Researcher: The target is a bacterial DUF433 domain-containing protein, possibly just one domain of it.

Target sequence: MQLEDYFNVLAPNDIRLKGSRIGIETILYDYIYRDRTPEEIAKIYTSLTLEQVYATILYYLHNQESISQYIADWLEWGHQQRQAQARNPHPAAARLQKLREQQKAEKKGYEPQVSHG

The starting minibinder, 92 residues long: GKKLSKEDYLLNAIAKVAKEAGEDFDWDAATGVIYAVFDPEKAKSFFPDEELRERIIKLAKILKKVLIQAKKEEDDEKLAILIKNLEEIINQ

Backbone model:
């Protein structure tokens, strides 16, 4: 079994563990930036085996320049997406915001209403 | 069958938990759960924040319990699907 056999490469920016929707970026962020051990990471992501976590770390160590860029691109993408989501939220998230406003009004005895001039 | 959508069921469960929790309810985690269920690609943007990720998982566990109870009261396939979606969030 070769190291690459642990992964499904869906796109250059989307490398996942076989049998999982978890991308290598999720594991590697914890390893690189959160100082999590492989054992701690496997406890967090219970759908993954410890072998899969170690394989991901080895893949990173063997391909540091390209995977470091993959992680950097992912972090920047996340930043841009959160800004875009704030400007144009998913319809369900917009409904959630309305629910939040409704609960705030009900809790204070204030009902949302059109302000009169 | 019921005419409630997956979206309706999830938001109803969120509303129930939010009402009981009051000011302690985690609206940012709820946003994360919404995206994880309805737009998983955009949900990836929340995972670099470990604290937010843990809060999303915590809320998903609570919401799963509410939806299991709702499914006992109304056996709708959409509730079973939503419960499975929440399990995927919890187990990542």
């Amino acid at each position: 079994m070769q190291l690459e056999d642990y992964f499904n490469v869906l796109a250059p920016n989307d490398i996942r563990l076989k049998g999982s929707r978890i991308g290598i970026e999720t594991i590697l962020y914890d390893y690189i930036y959160r100082d999590r051990t492989p054992e701690e990471i496997a406890k967090i992501y219970t759908s993954l085996t410890l072998e899969q976590v170690y394989a991901t770390i080895l893949y990173y160590l063997h391909n540091q320049e390209s995977i470091s860029q993959y992680i950097a691109d992912w972090l920047e993408w996340g930043h841009q997406q959160r800004q875009a989501q704030a400007r144009n939220p998913h319809p369900a998230a917009a409904r959630l915001q309305k629910l939040r406003e409704q609960q705030k009004a009900e809790k204070k005895g204030y009902e949302p209403q059109v302000s009169h001039g | 069958g019921k005419k409630l959508s997956k979206e309706d069921y999830l938001l109803n469960a969120i509303a129930k938990v939010a009402k009981e929790a009051g000011e302690d309810f985690d609206w940012d985690a709820a946003t994360g759960v919404i995206y994880a269920v309805f737009d998983p690609e955009k949900a990836k943007s929340f995972f670099p924040d470990e604290e937010l990720r843990e809060r999303i998982i915590k809320l998903a566990k609570i919401l799963k319990k509410v939806l299991i109870q709702a499914k006992k009261e109304e056996d709708d396939e959409k509730l079973a699907i939503l419960i499975k979606n929440l399990e995927e969030i919890i187990n990542q």

Where does it sit?

Modeller: On a mostly helical site. Binder helices 1 and 2 cover the target's stretch from about H90 to Q103, helix 3 lies along target W74 to Q85, and helix 4 approaches target Y29 and R34. All structures and binding effects here are computed, not measured.

Researcher: If we swap in E50->P, does the binder hold on any differently?

Modeller: Yes, it is predicted to hold better, and becomes the incumbent. In helix 4, glutamate rests against target R34, whereas proline meets target Y29. Binder P48 loses its backbone hydrogen bond to that tyrosine, but ring-against-ring packing or a stiffer helix start may outweigh this.

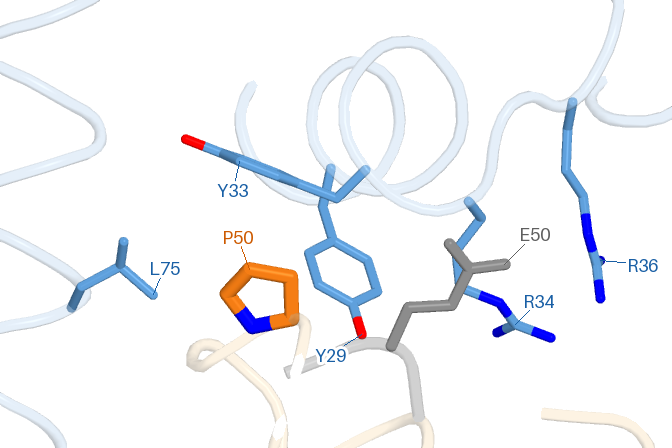
E50->P, with the old side chain gray, the new one orange, and target Y29, Y33, R34, R36 and L75 blue. Only one of the repeated predictions is pictured each time, with dashes for its possible hydrogen bonds; only those that persist from model to model count as bonds in the text.

Researcher: Does D49->F make it a weaker binder?

Modeller: Not weaker, just equivalent in the prediction, so the incumbent stays. The loop aspartate grazes target Y29 and R82, and phenylalanine only brushes target W74, probably burying too little to matter.

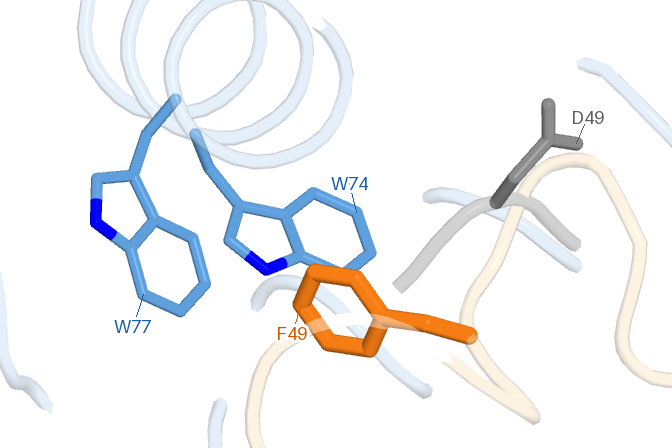
D49->F, with the old binder overlaid on the new pose, near target W74 and W77.

Researcher: Give me a call on F38->S + E54->D: keep, cut or indifferent?

Modeller: Indifferent; predicted binding is flat. In helix 2, serine retains the contact with target H90 but gives up A92. In helix 4, the shorter acid preserves the salt bridge to target R34.

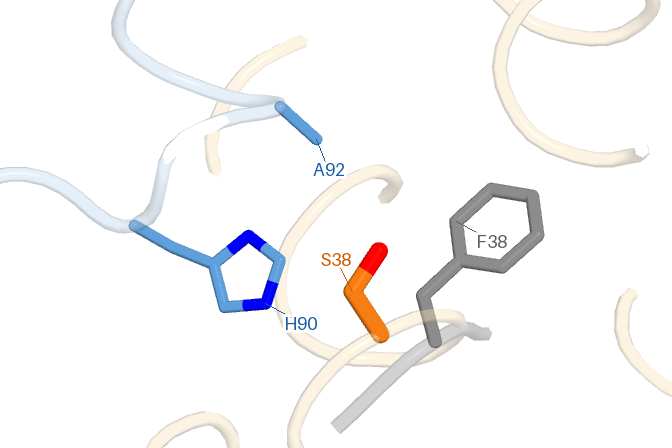
F38->S beside target H90 and A92.

Researcher: True or false: with F46->Y + F47->Y, the candidate binds less well than the incumbent.

Modeller: False; it is modelled to bind just as well. In helix 3, either ring at 46 lies against target R82, while 47 trades a glancing contact with target Y29 for one with W74.

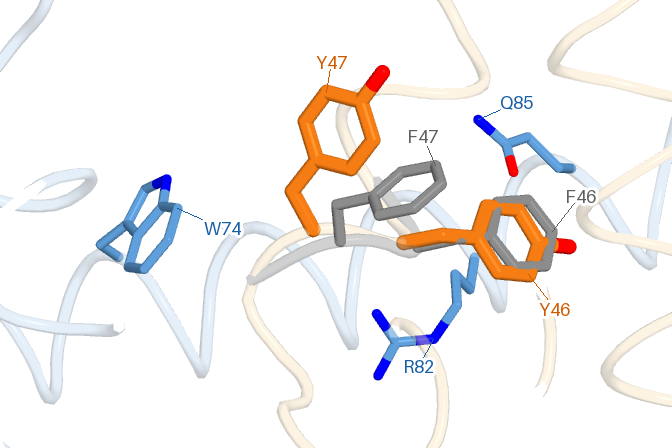
F46->Y + F47->Y with target W74, R82 and Q85.

Researcher: Does R53->V change the binder's grip?

Modeller: Not really; the prediction is much the same. This helix 4 arginine leans on target Y29 but sits near the positive charge of target R34. Valine gives up both packing and repulsion, which may cancel out.

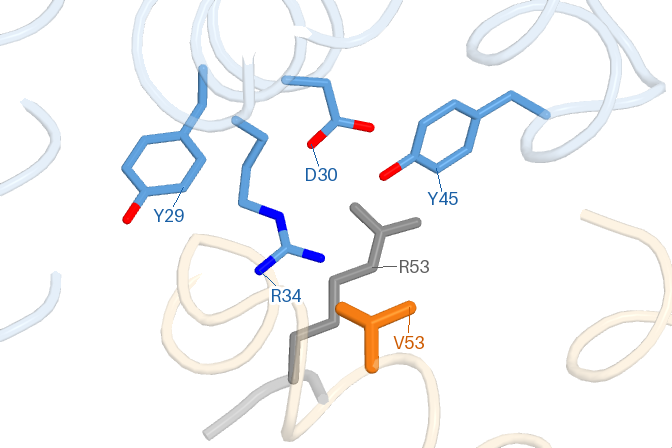
R53->V with target Y29, D30, R34 and Y45.

Researcher: Might E7->R weaken binding?

Modeller: No, it is computed to be equivalent. Helix 1 still touches target A92, but a salt bridge to target R95 becomes a pairing of like charges. New contacts, from binder K44 to target W77 and binder R53 to target Y45, may compensate.

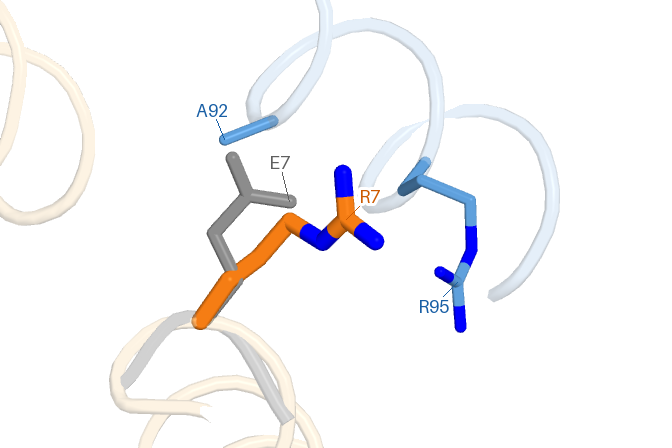
E7->R, with the old binder overlaid on the new pose, near target A92 and R95.

Researcher: Keep, cut or indifferent on Y9->R?

Modeller: Indifferent; expected binding is level. Neither side chain at this helix 1 position engages the target consistently. Binder R53 gains a hydrogen bond to target Y45, without evident benefit.

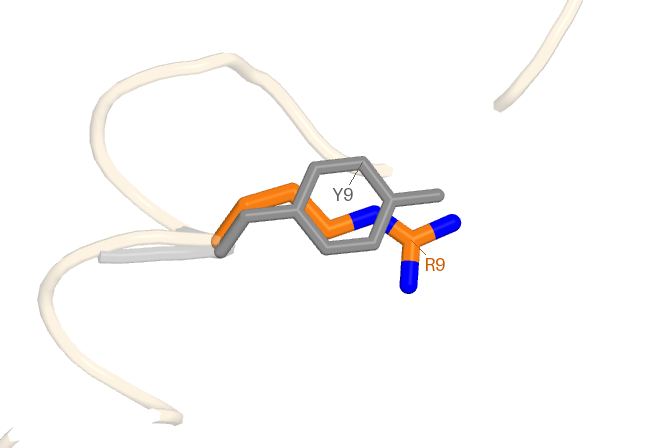
Y9->R, with the old binder overlaid on the new pose and no target residue close enough to draw.

Researcher: True or false: L11->I costs some binding.

Modeller: False; predicted binding is just as good. Both side chains nestle against target R95 and L96 from helix 1, suggesting that this hydrophobic contact tolerates different branching.

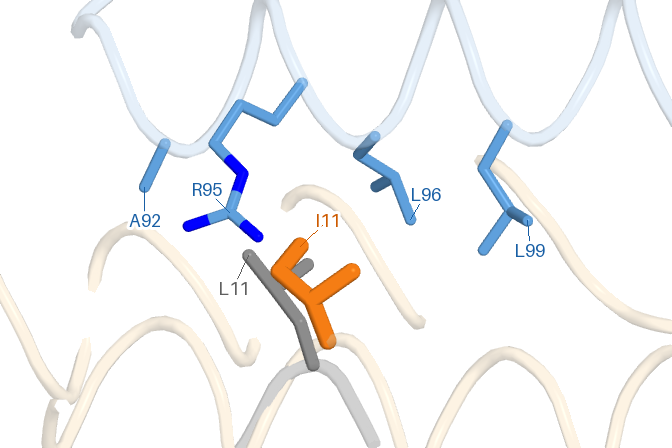
L11->I among target A92, R95, L96 and L99.

Researcher: With W27->A + P50->M, does it hold on differently?

Modeller: Not appreciably, by prediction. Alanine in helix 2 abandons tryptophan's contacts with target L96, L99, R100 and Q103, and binder A15, A30 and Y35 also lose packing. However, binder F25 now reaches target R100 and binder I34 reaches target L96, perhaps filling in. Methionine, like proline, lies against target Y29. Neither mutation's effect is isolated.

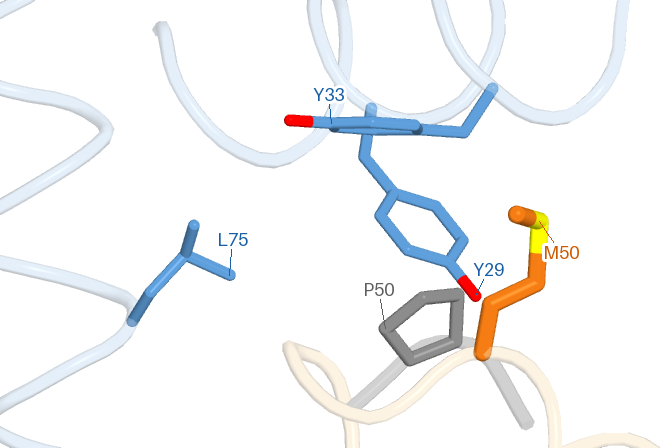
P50->M beside target Y29, Y33 and L75.

Researcher: Can you tell me whether R53->A makes a weaker binder?

Modeller: Not weaker; it is modelled as equivalent. Alanine only skims target Y29, where arginine packs, but removes the like charge near target R34. As with valine, the long side chain seems dispensable.

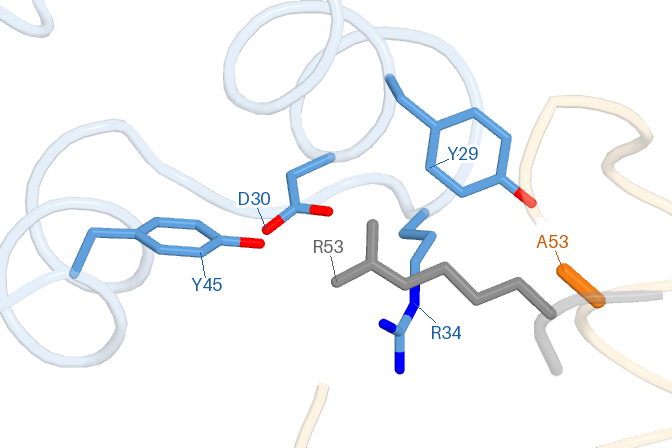
R53->A with target Y29, D30, R34 and Y45.

Researcher: Your call on P48->A?

Modeller: Keep; predicted binding improves, and it joins E50->P in the incumbent. This helix 3 position shifts from target W74 and L75 to W74 and W77. Binder P50 also reaches target W74, and binder E51 hydrogen-bonds to target Y29. Removing the proline ring may let this segment settle more snugly.

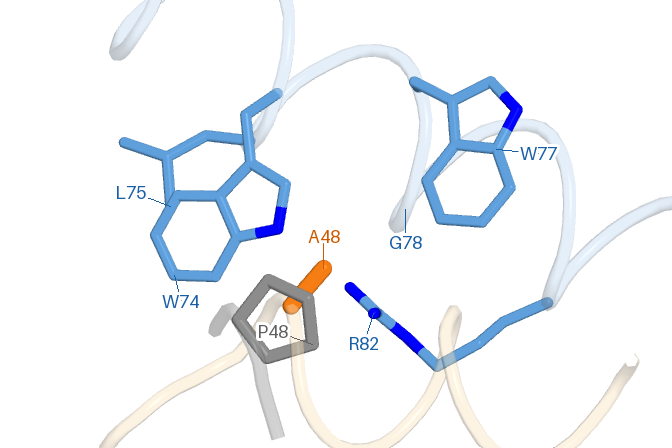
P48->A among target W74, L75, W77, G78 and R82.

Researcher: True or false: F46->N falls short of this incumbent.

Modeller: True; it is predicted to bind less well and is dropped. Phenylalanine lies against target R82, whereas asparagine hardly reaches R82 or Q85. Packing against target Q85 also passes from binder K42 to Y35. A small amide probably cannot replace the broad face a ring offers arginine.

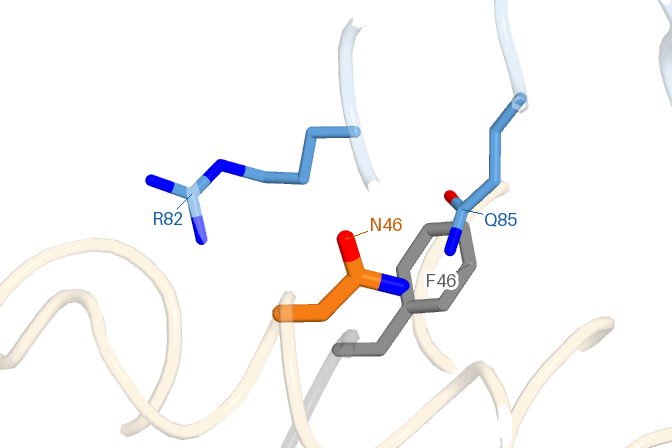
F46->N beside target R82 and Q85.

Researcher: If we swap in L11->M + L52->F, does the hold change?

Modeller: Yes, the modelled hold weakens, so the incumbent stays. Methionine retains leucine's contacts with target R95 and L96, and phenylalanine in helix 4 turns a faint contact with target R82 into packing. These contacts don't explain the loss, and either mutation could be responsible.

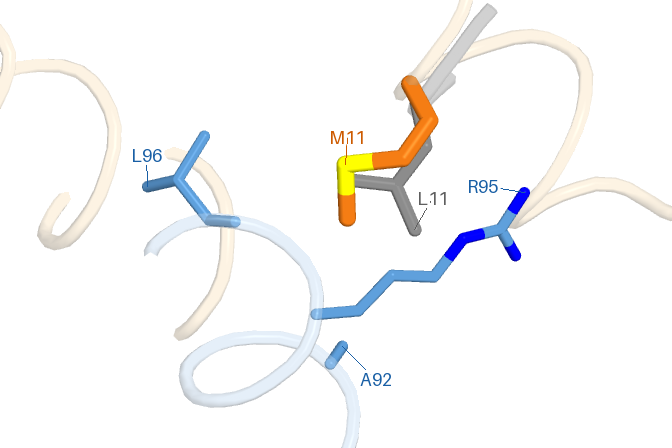
L11->M with target A92, R95 and L96.

Researcher: Is the F46->Y + R53->K candidate any weaker?

Modeller: It is predicted to be stronger, in fact, and becomes the incumbent. Tyrosine keeps a ring against target R82, lysine sheds arginine's marginal contact with target Y45, and binder E23 stops packing against target K107. None of this clearly explains the gain. Neither mutation appears alone, so the credit belongs to the pair.

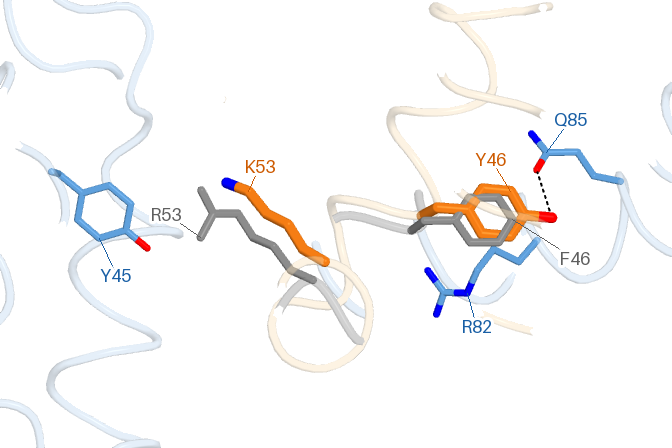
F46->Y + R53->K with target Y45, R82 and Q85.

Researcher: Y35->N: keep, cut or indifferent?

Modeller: Cut; predicted binding is far worse. From helix 2, tyrosine hydrogen-bonds to the backbone of target H90 and presses against H90 and A93. Asparagine only grazes target Q85 and H90, presumably too short for either job. Binder E7 also loses packing against target R95, and binder E51 its salt bridge to target R34.

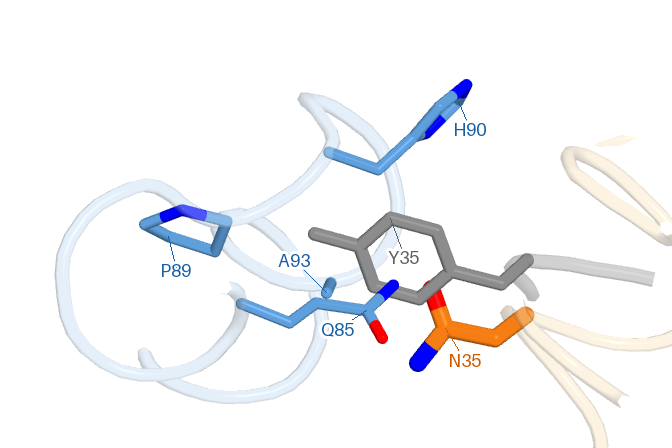
Y35->N among target Q85, P89, H90 and A93.

Researcher: True or false: N12->S no longer matches the incumbent.

Modeller: False; computed binding is about equal, so the incumbent stands. Neither residue at this helix 1 position makes lasting contact with the target. Binder W27 slips off target Q103 at no apparent cost.

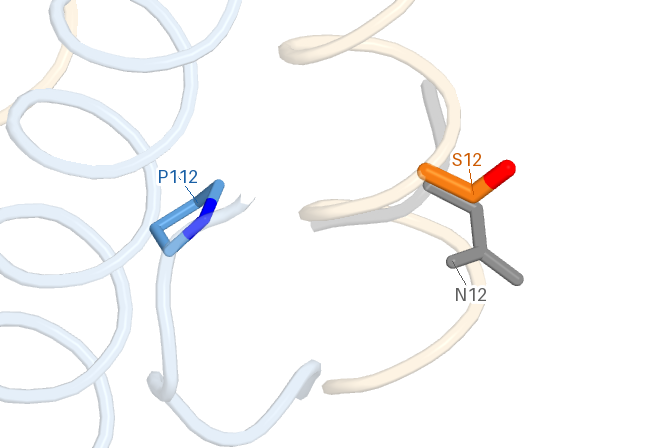
N12->S with target P112.

Researcher: Which design is best overall?

Modeller: The one carrying F46->Y + P48->A + E50->P + R53->K. It is predicted to bind far better than the start, with a confidently modelled interface.

Its sequence: GKKLSKEDYLLNAIAKVAKEAGEDFDWDAATGVIYAVFDPEKAKSYFADPELKERIIKLAKILKKVLIQAKKEEDDEKLAILIKNLEEIINQ

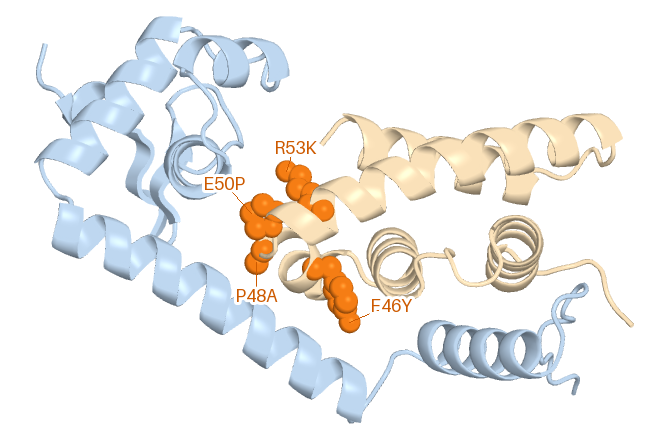
The whole final complex, target pale blue and binder pale orange, with side chains that differ from the start as orange spheres.

Researcher: So what does this target want from a binder?

Modeller: The predictions favor tyrosine at binder position 35, reaching the target's H90 backbone, and an aromatic ring at 46 against target R82. They prefer alanine to proline at 48, beside target W74 and W77, and proline to glutamate at 50, against target Y29.

In the best model, hydrophobic binder residues L11, I14, A15, W27, A30, I34 and F38 cover the target's patch around A92, L96 and L99. Binder acids meet target arginines: E7 and D8 pair with R95, D49 with R82, and E51 and E54 with R34. Not every contact looks essential, since candidates altered at binder positions 7, 27 and 38 hold level, and 53 needs no arginine.

The predictions argue against combining methionine at 11 with phenylalanine at 52, and against trading a ring for asparagine at 46 or, above all, at 35.